The target is a response regulator from an unclassified Sphingomonas: MHALIIENQFLIATHVEDCLRDLRYKSFDVVETQEASIAAAEEHCPDLITADHKLALGTGVDAIHAICADRNIPFVLITCYPKEVERELPDAKILAKPISSDALSDAVREAVAAVGKTSGSQHADI

The starting binder is a nanobody: QVQLVESGGGLVQAGGSLRLSCAASGSSISDLQMGWYRQAPGKQRDFLAVIDQDGSAFYADSVKGRFTISRDNAKNTAYLQMNSLKVEDTAVYYCAAAYGISEKEIYWGQGTQVTVSS

Predicted structure:
Amino acid sequence: MHALIIENQFLIATHVEDCLRDLRYKSFDVVETQEASIAAAEEHCPDLITADHKLALGTGVDAIHAICADRNIPFVLITCYPKEVERELPDAKILAKPISSDALSDAVREAVAAVGKTSGSQHADI
Amino acid sequence: QVQLVESGGGLVQAGGSLRLSCAASGSSISDLQMGWYRQAPGKQRDFLAVIDQDGSAFYADSVKGRFTISRDNAKNTAYLQMNSLKVEDTAVYYCAAAYGISEKEIYWGQGTQVTVSS
């Protein structure tokens, strides 16, 4: 399984990658901008997206909108500002910083389960 | 070549406090994310805390509220203030530094031993 990690803090991205390896994700793209995330998803469509909302350029919300416009990919947003993200993506799985391995694992399982319940949908409305 | 040297480790009684220092050379820490990790014997290295270039901090759940990461760019040093120490906090503590995602390199210190006695 392939994961896309959208995070501008390399030490945080390394921790997220380690947690996802324990959830049996074996290949990863790690990117720090909205534009790079869109390009990475086109080159290798991910089975999961984790995104920080604040990026070096752009936002995690805008990256998710662009990547998932016509694809049903489970995602988790990680943010210090969960209320702002809830307004922009009210059905999103949002994980408030600071994160732990257990909280990330639970959020990923919930996001994957939610996409499985909507299988057969032509367009994921995130 | 970023070089990191930890200090301030030692023996402390449970409930006590320690402050670890990480002195950097070869680069200004104003360009670096700074982090703290620990490794107990026979275990994998655990993430504890990170502080970005803007001073925003991020903690593992296990240490939130007890540990505080900080930076002093003028002294080129990062710190970990550890309060309410427990025996299970006994480990070798490592400072880490990174520039950004495109560099994909983590610089590590040598480690400093923290031993918490009951």

The site centers on the target's F10 and L11, two hydrophobic residues at the start of a helix. The nanobody's CDR3 loop covers them with A98, I101, K104 and I106, while its Q33 hydrogen-bonds to their backbone. Numbering is sequential along each chain, and residues belong to the binder unless assigned to the target. All structures and outcomes here are computed predictions, with no assay behind them.

## Candidate 1: position 106

If we introduce I106V, should we expect the binder to improve? No, expect a decline. In CDR3, I106 rests against the target's F10 and L11. Valine is one carbon smaller and may cover them less well, but the variant cannot be placed reliably, so that is a guess. The starting design stays.

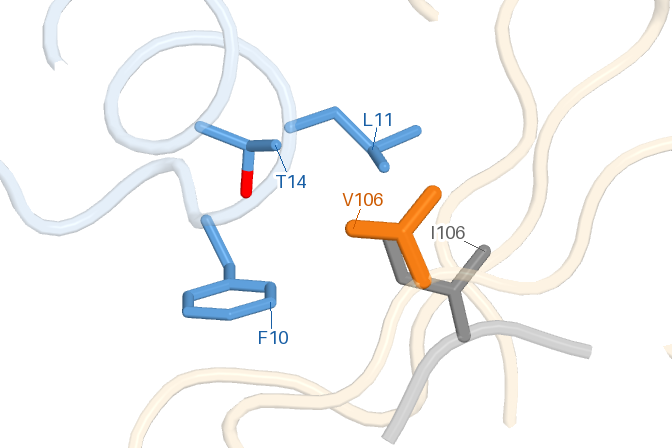
I106V beside the target's F10, L11 and T14, with the old side chain gray, the new one orange and target residues blue. Each close-up shows one of several predicted models, with close polar atoms joined by dashes; the discussion ignores those that don't recur across predictions.

## Candidate 2: CDR1 and CDR3

Which binds more strongly, Q33E+I101V or the starting design? The variant is predicted to, and both changes carry forward. E33 keeps glutamine's contacts, including hydrogen bonds to the backbone of the target's F10 and L11. A negative charge generally suits the start of a helix, where backbone NH groups are exposed.

V101 retains the target's N8, F10 and E32 and adds its V30, while neighboring S102 gains hydrogen bonds to the target's E32. Either change could be responsible.

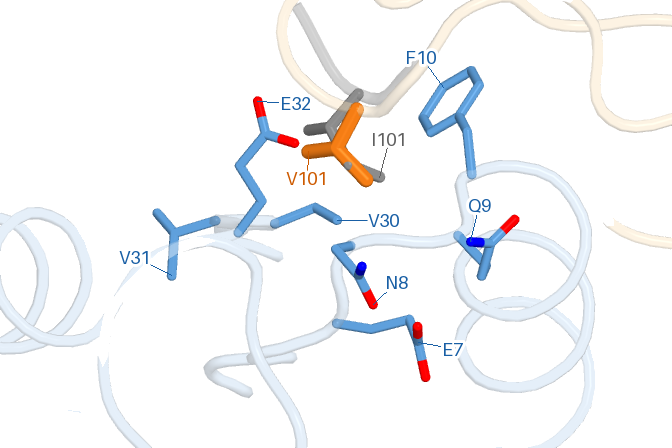
I101V with the target's N8, F10, V30 and E32.

## Candidate 3: position 101

Is V101L harmful or helpful to the complex? Neither: it is predicted to be roughly neutral, so valine stays. Leucine meets the same target residues. S102 loses its hydrogen bonds to the target's E32, while E33 gains contact with the target's F10, possibly an even trade.

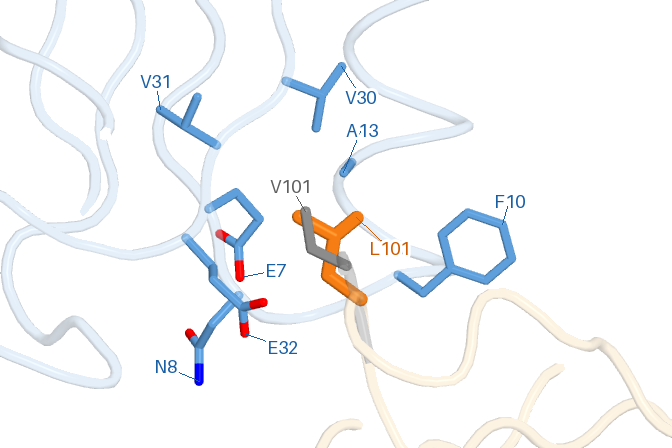
V101L with the target's N8, F10, V30 and E32.

## Candidate 4: CDR2 and CDR3

Is F58I+Y99R+G100T+I106V bad news for binding? No, good news: predicted binding rises, and this becomes the best design so far. In CDR2, position 58 shifts from the target's I12 to its P98. R99, like the tyrosine before it, has no lasting contact, and T100 only grazes the target. V106 still covers the target's F10 and L11.

The framework also joins in, with Y37 and Q44 hydrogen-bonding to the target's backbone at L11 and D18, respectively. I106V hurt on its own, so its companions may either outweigh it or change how it fits.

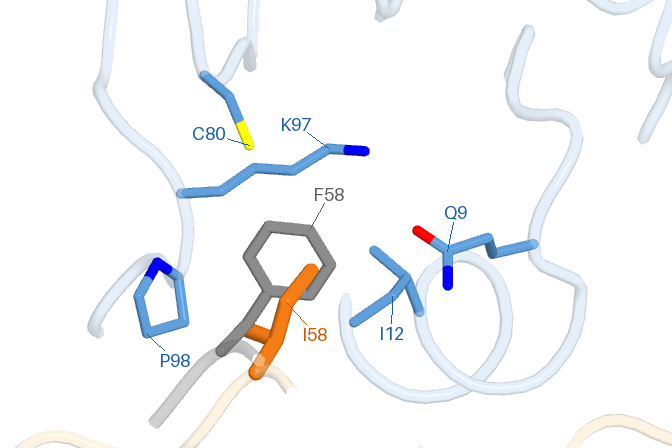
F58I near the target's I12, C80, K97 and P98.

## Candidate 5: all three loops

Should we expect E33R+Y59N+V101I+S102R to improve the binder? No, expect a steep decline. No dependable binding arrangement emerges. E33 had bonded to the target's F10 backbone and S102 to its E32, and long, positive arginines may disrupt both. The changes at peripheral Y59 and closely packed V101 could also contribute.

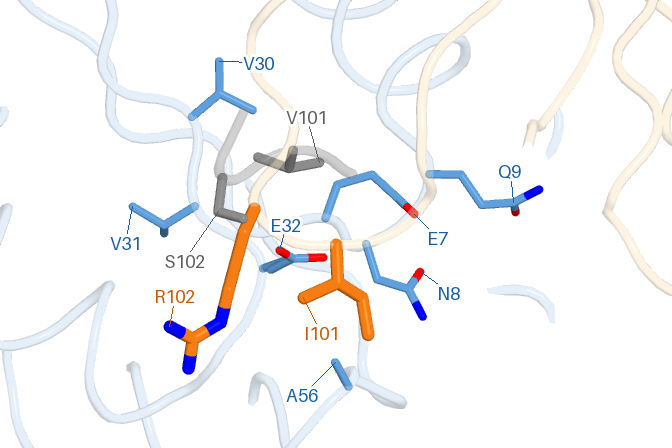
V101I+S102R laid onto the earlier design's pose, near the target's N8, V30, V31 and E32.

## Candidate 6: positions 35, 59, 96 and 102

How does G35A+Y59E+A96H+S102A rank against the best design so far? It is predicted to bind far more weakly, and its placement is uncertain. Tiny G35 and A96 lie by the target's L11, so larger replacements may crowd it. A102 also lacks the hydroxyl that bonded to the target's E32, and E59 adds charge near the target's P98.

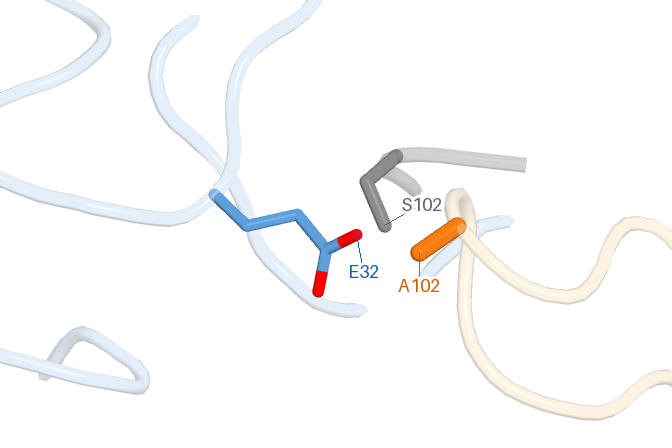
S102A beside the target's E32.

## Candidate 7: position 30

Does S30K help or harm the complex? Neither, by prediction, and it is not kept. Serine and lysine both lack a steady partner at this CDR1 position. Elsewhere, S102 loses a hydrogen bond to the target's E32 at no evident cost.

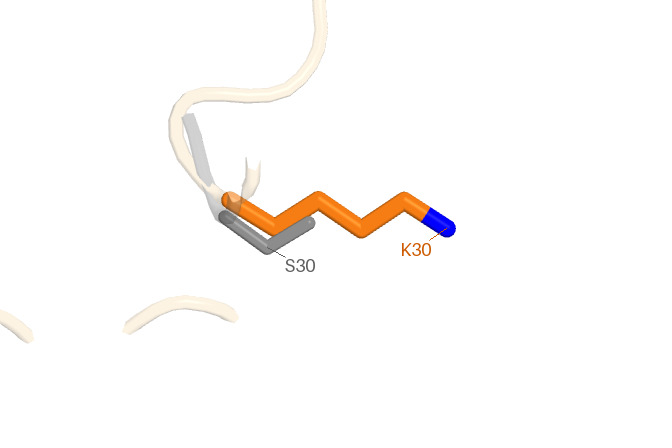
S30K, with no target residue close enough to draw.

## Candidate 8: positions 33, 58, 97 and 106

Does E33H+I58E+A97W+V106Y spell trouble? Yes, predicted binding suffers badly, leaving no trustworthy pose. A97 and V106 sit by the target's L11, where big aromatic rings may not fit. E58 puts a charge where isoleucine met the target's nonpolar P98, and H33 removes the carboxylate at the helix start. Any of these could matter.

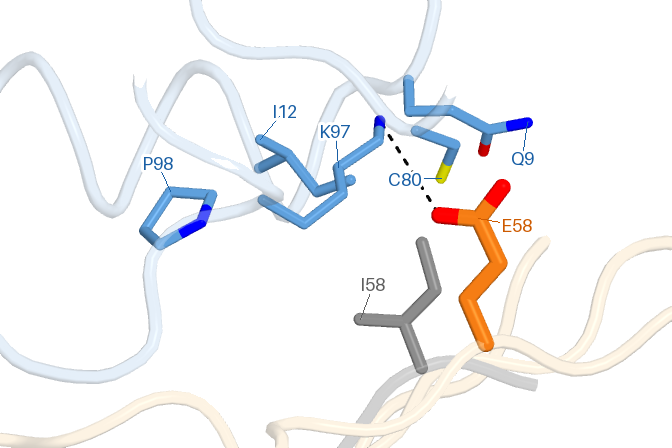
I58E near the target's I12, C80, K97 and P98.

## Candidate 9: three conservative swaps

If we make M34I+T100S+V106I, should binding improve? No, expect it to fall. Locally, little changes: I34 still brushes the target's L11, S100 loses a faint touch on its E32, and I106 covers its F10 and L11 as valine did. K104 gains contact with the target's F10, but the framework hydrogen bonds from Y37 and Q44 disappear, which may explain the decline.

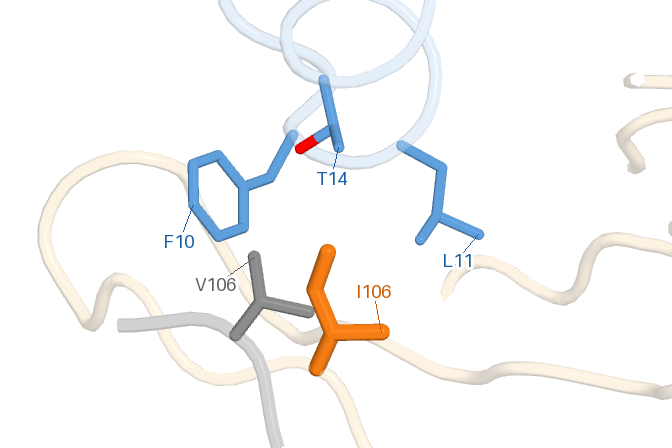
V106I with the target's F10, L11 and T14.

## Candidate 10: position 103

Which binds more strongly, E103P or the best design so far? The variant is predicted to be stronger, and proline carries forward. Glutamate had no stable contact, and proline only skims the target's F10.

Next door, however, K104 now lies against the target's F10 and T14 and hydrogen-bonds to the latter. A98 and V101 give up contact with the target's F10, and V101 with its N8 too. Proline restricts the backbone, so it may shape CDR3 in a way that presents the lysine well.

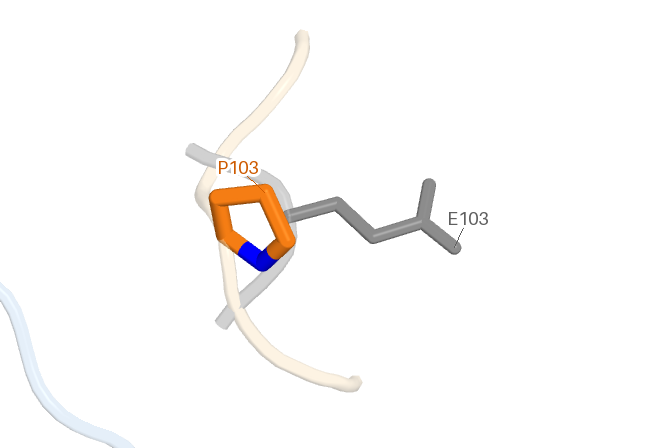
E103P, with no target residue within drawing range.

## Candidate 11: valine at 103

Is P103V helpful or harmful? Very harmful, by prediction. Valine grazes the target's F10 just as proline does, and K104 loses its packing against the target's T14. That small difference hardly explains so large a drop, though it fits the idea that proline works through loop shape.

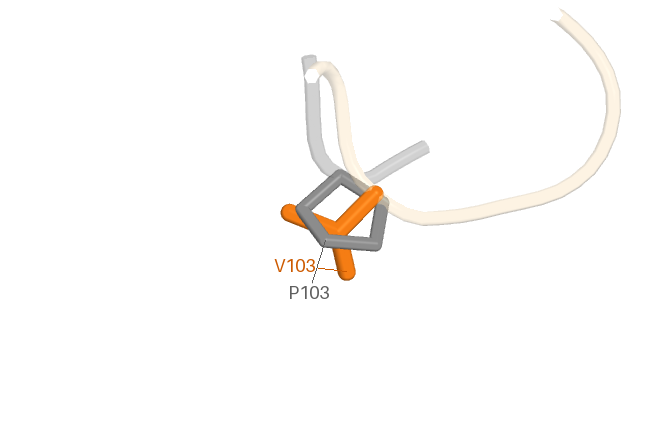
P103V, with no target residue near enough to show.

## Candidate 12: along CDR3

Is T100S+P103E+K104R+V106I bad news? Yes, predicted binding drops sharply. In the best design so far, K104 lies along the target's F10, T14 and V30, hydrogen-bonds to its T14 and forms a salt bridge with its E17. Arginine keeps the charge but only brushes the target's F10 and V30.

S100 and E103 make little or no contact, and extra packing by A98, V101 and I106 does not compensate. Since proline goes too, arginine cannot take sole blame.

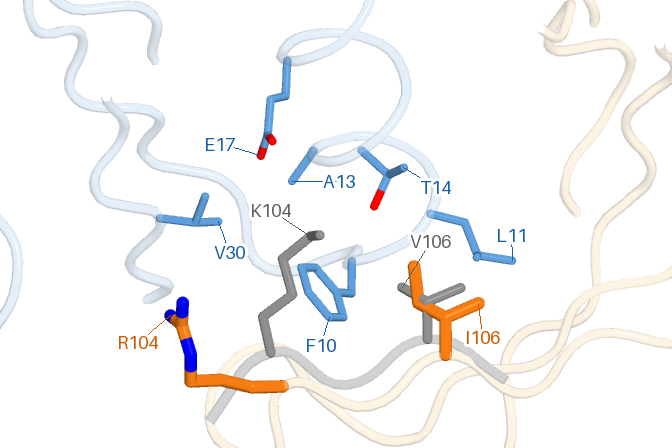
K104R+V106I with the target's F10, L11, T14, E17 and V30.

## Candidate 13: positions 58, 99 and 106

Should I58Y+R99Y+V106I improve the binder? No, expect a large decline, with no reliable placement. I58 now nestles against the target's C80, K97 and P98, where tyrosine may be too bulky. The other changes restore starting residues near the target's F10 and L11, and their share cannot be separated.

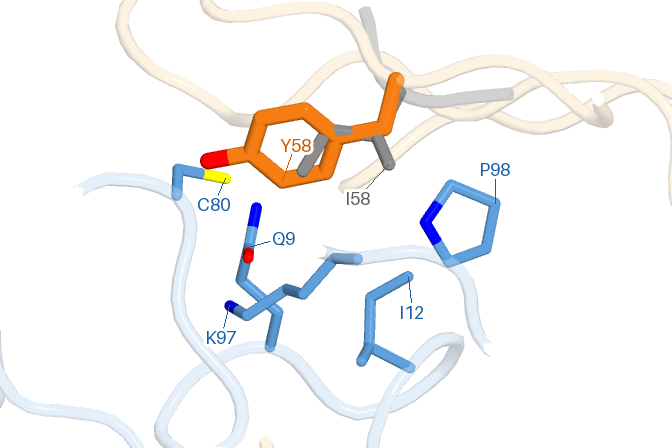
I58Y near the target's C80, K97 and P98.

## Candidate 14: positions 34, 35 and 97

Which is stronger, M34V+G35W+A97N or the best design so far? The existing design, by a wide predicted margin. All three original residues lightly touch the target's L11. Tryptophan in place of glycine plausibly takes the room that leucine needs, although the variant's pose is too uncertain to confirm it.

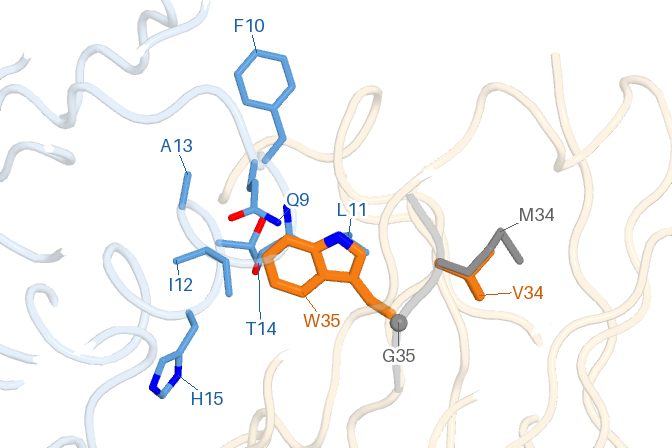
G35W+M34V laid onto the earlier design's pose, near the target's F10, L11 and I12.

## Candidate 15: position 104

Is K104G harmful or helpful? It is predicted to be harmful. Glycine only grazes the target's F10, giving up lysine's packing and its bonds to the target's T14 and E17. S102 also loses a hydrogen bond to the target's E32. This single change suggests the lysine side chain contributes, though glycine may also loosen the loop.

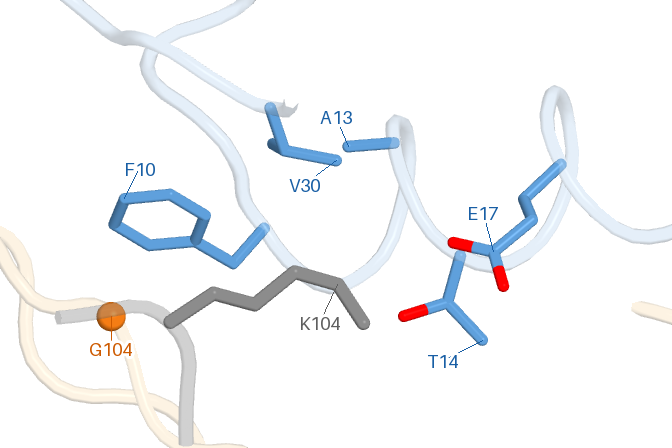
K104G with the target's F10, T14, E17 and V30.

## Candidate 16: positions 59, 98 and 102

Is Y59L+A98S+S102H bad news for binding? No, predicted binding rises, and all three changes are kept. H102 preserves serine's hydrogen bonds to the target's E32 and adds packing against its V31 and E32, as a polar ring can. L59 still skims the target's P98, S98 still meets its L11, and T100 gains contact with its N8. Histidine is a tempting explanation, but it is not tested alone.

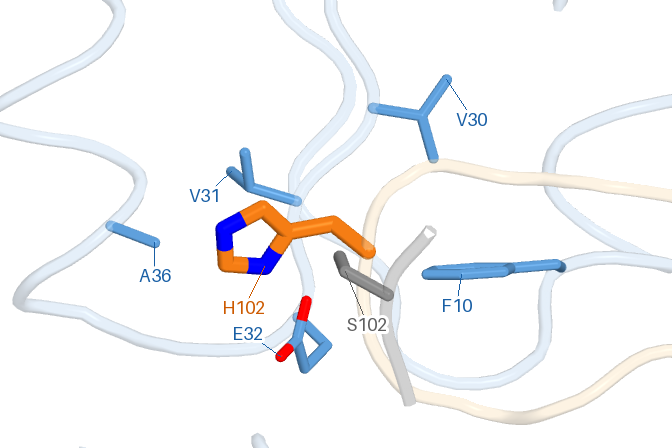
S102H with the target's V30, V31, E32 and A36.

## What this target wants

Candidate 16 is the best overall, with a confidently modelled interface and far better predicted binding than the start: QVQLVESGGGLVQAGGSLRLSCAASGSSISDLEMGWYRQAPGKQRDFLAVIDQDGSAILADSVKGRFTISRDNAKNTAYLQMNSLKVEDTAVYYCAASRTVHPKEVYWGQGTQVTVSS

It carries Q33E+F58I+Y59L+A98S+Y99R+G100T+I101V+S102H+E103P+I106V.

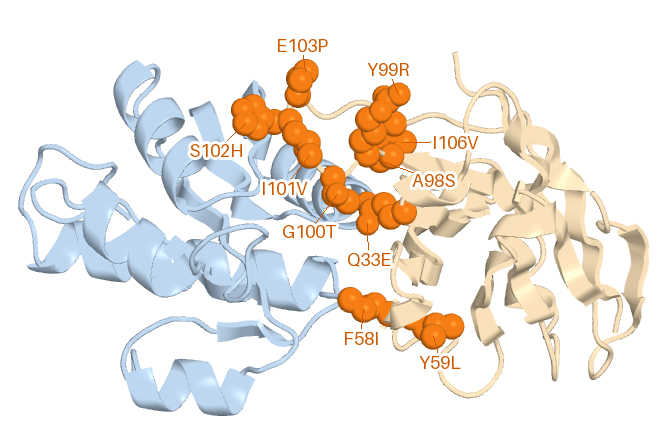
The final complex, with the target pale blue, the binder pale orange and side chains that differ from the start as orange spheres.

The predictions favor a close fit around the target's L11, built from compact V50, A96, S98 and V106, with E33 accepting hydrogen bonds at the start of the helix. On one flank, they favor aliphatic I58 against the target's C80, K97 and P98. On the other, they favor a residue at 102 that both packs and hydrogen-bonds at the target's E32.

The clearest single-change evidence supports proline at 103 and lysine at 104, whose carbon chain can lie on the target's F10 while its charged tip reaches the target's T14 and E17. Framework residues Y37, Q44, R45 and F47 extend the interface along the helix, though none is varied.

The predictions disfavor replacing P103 or K104. They also argue against bulk at 35, 96, 97 and 106, arginine at 33, and glutamate or tyrosine at 58, though those warnings all come from changes made in combination.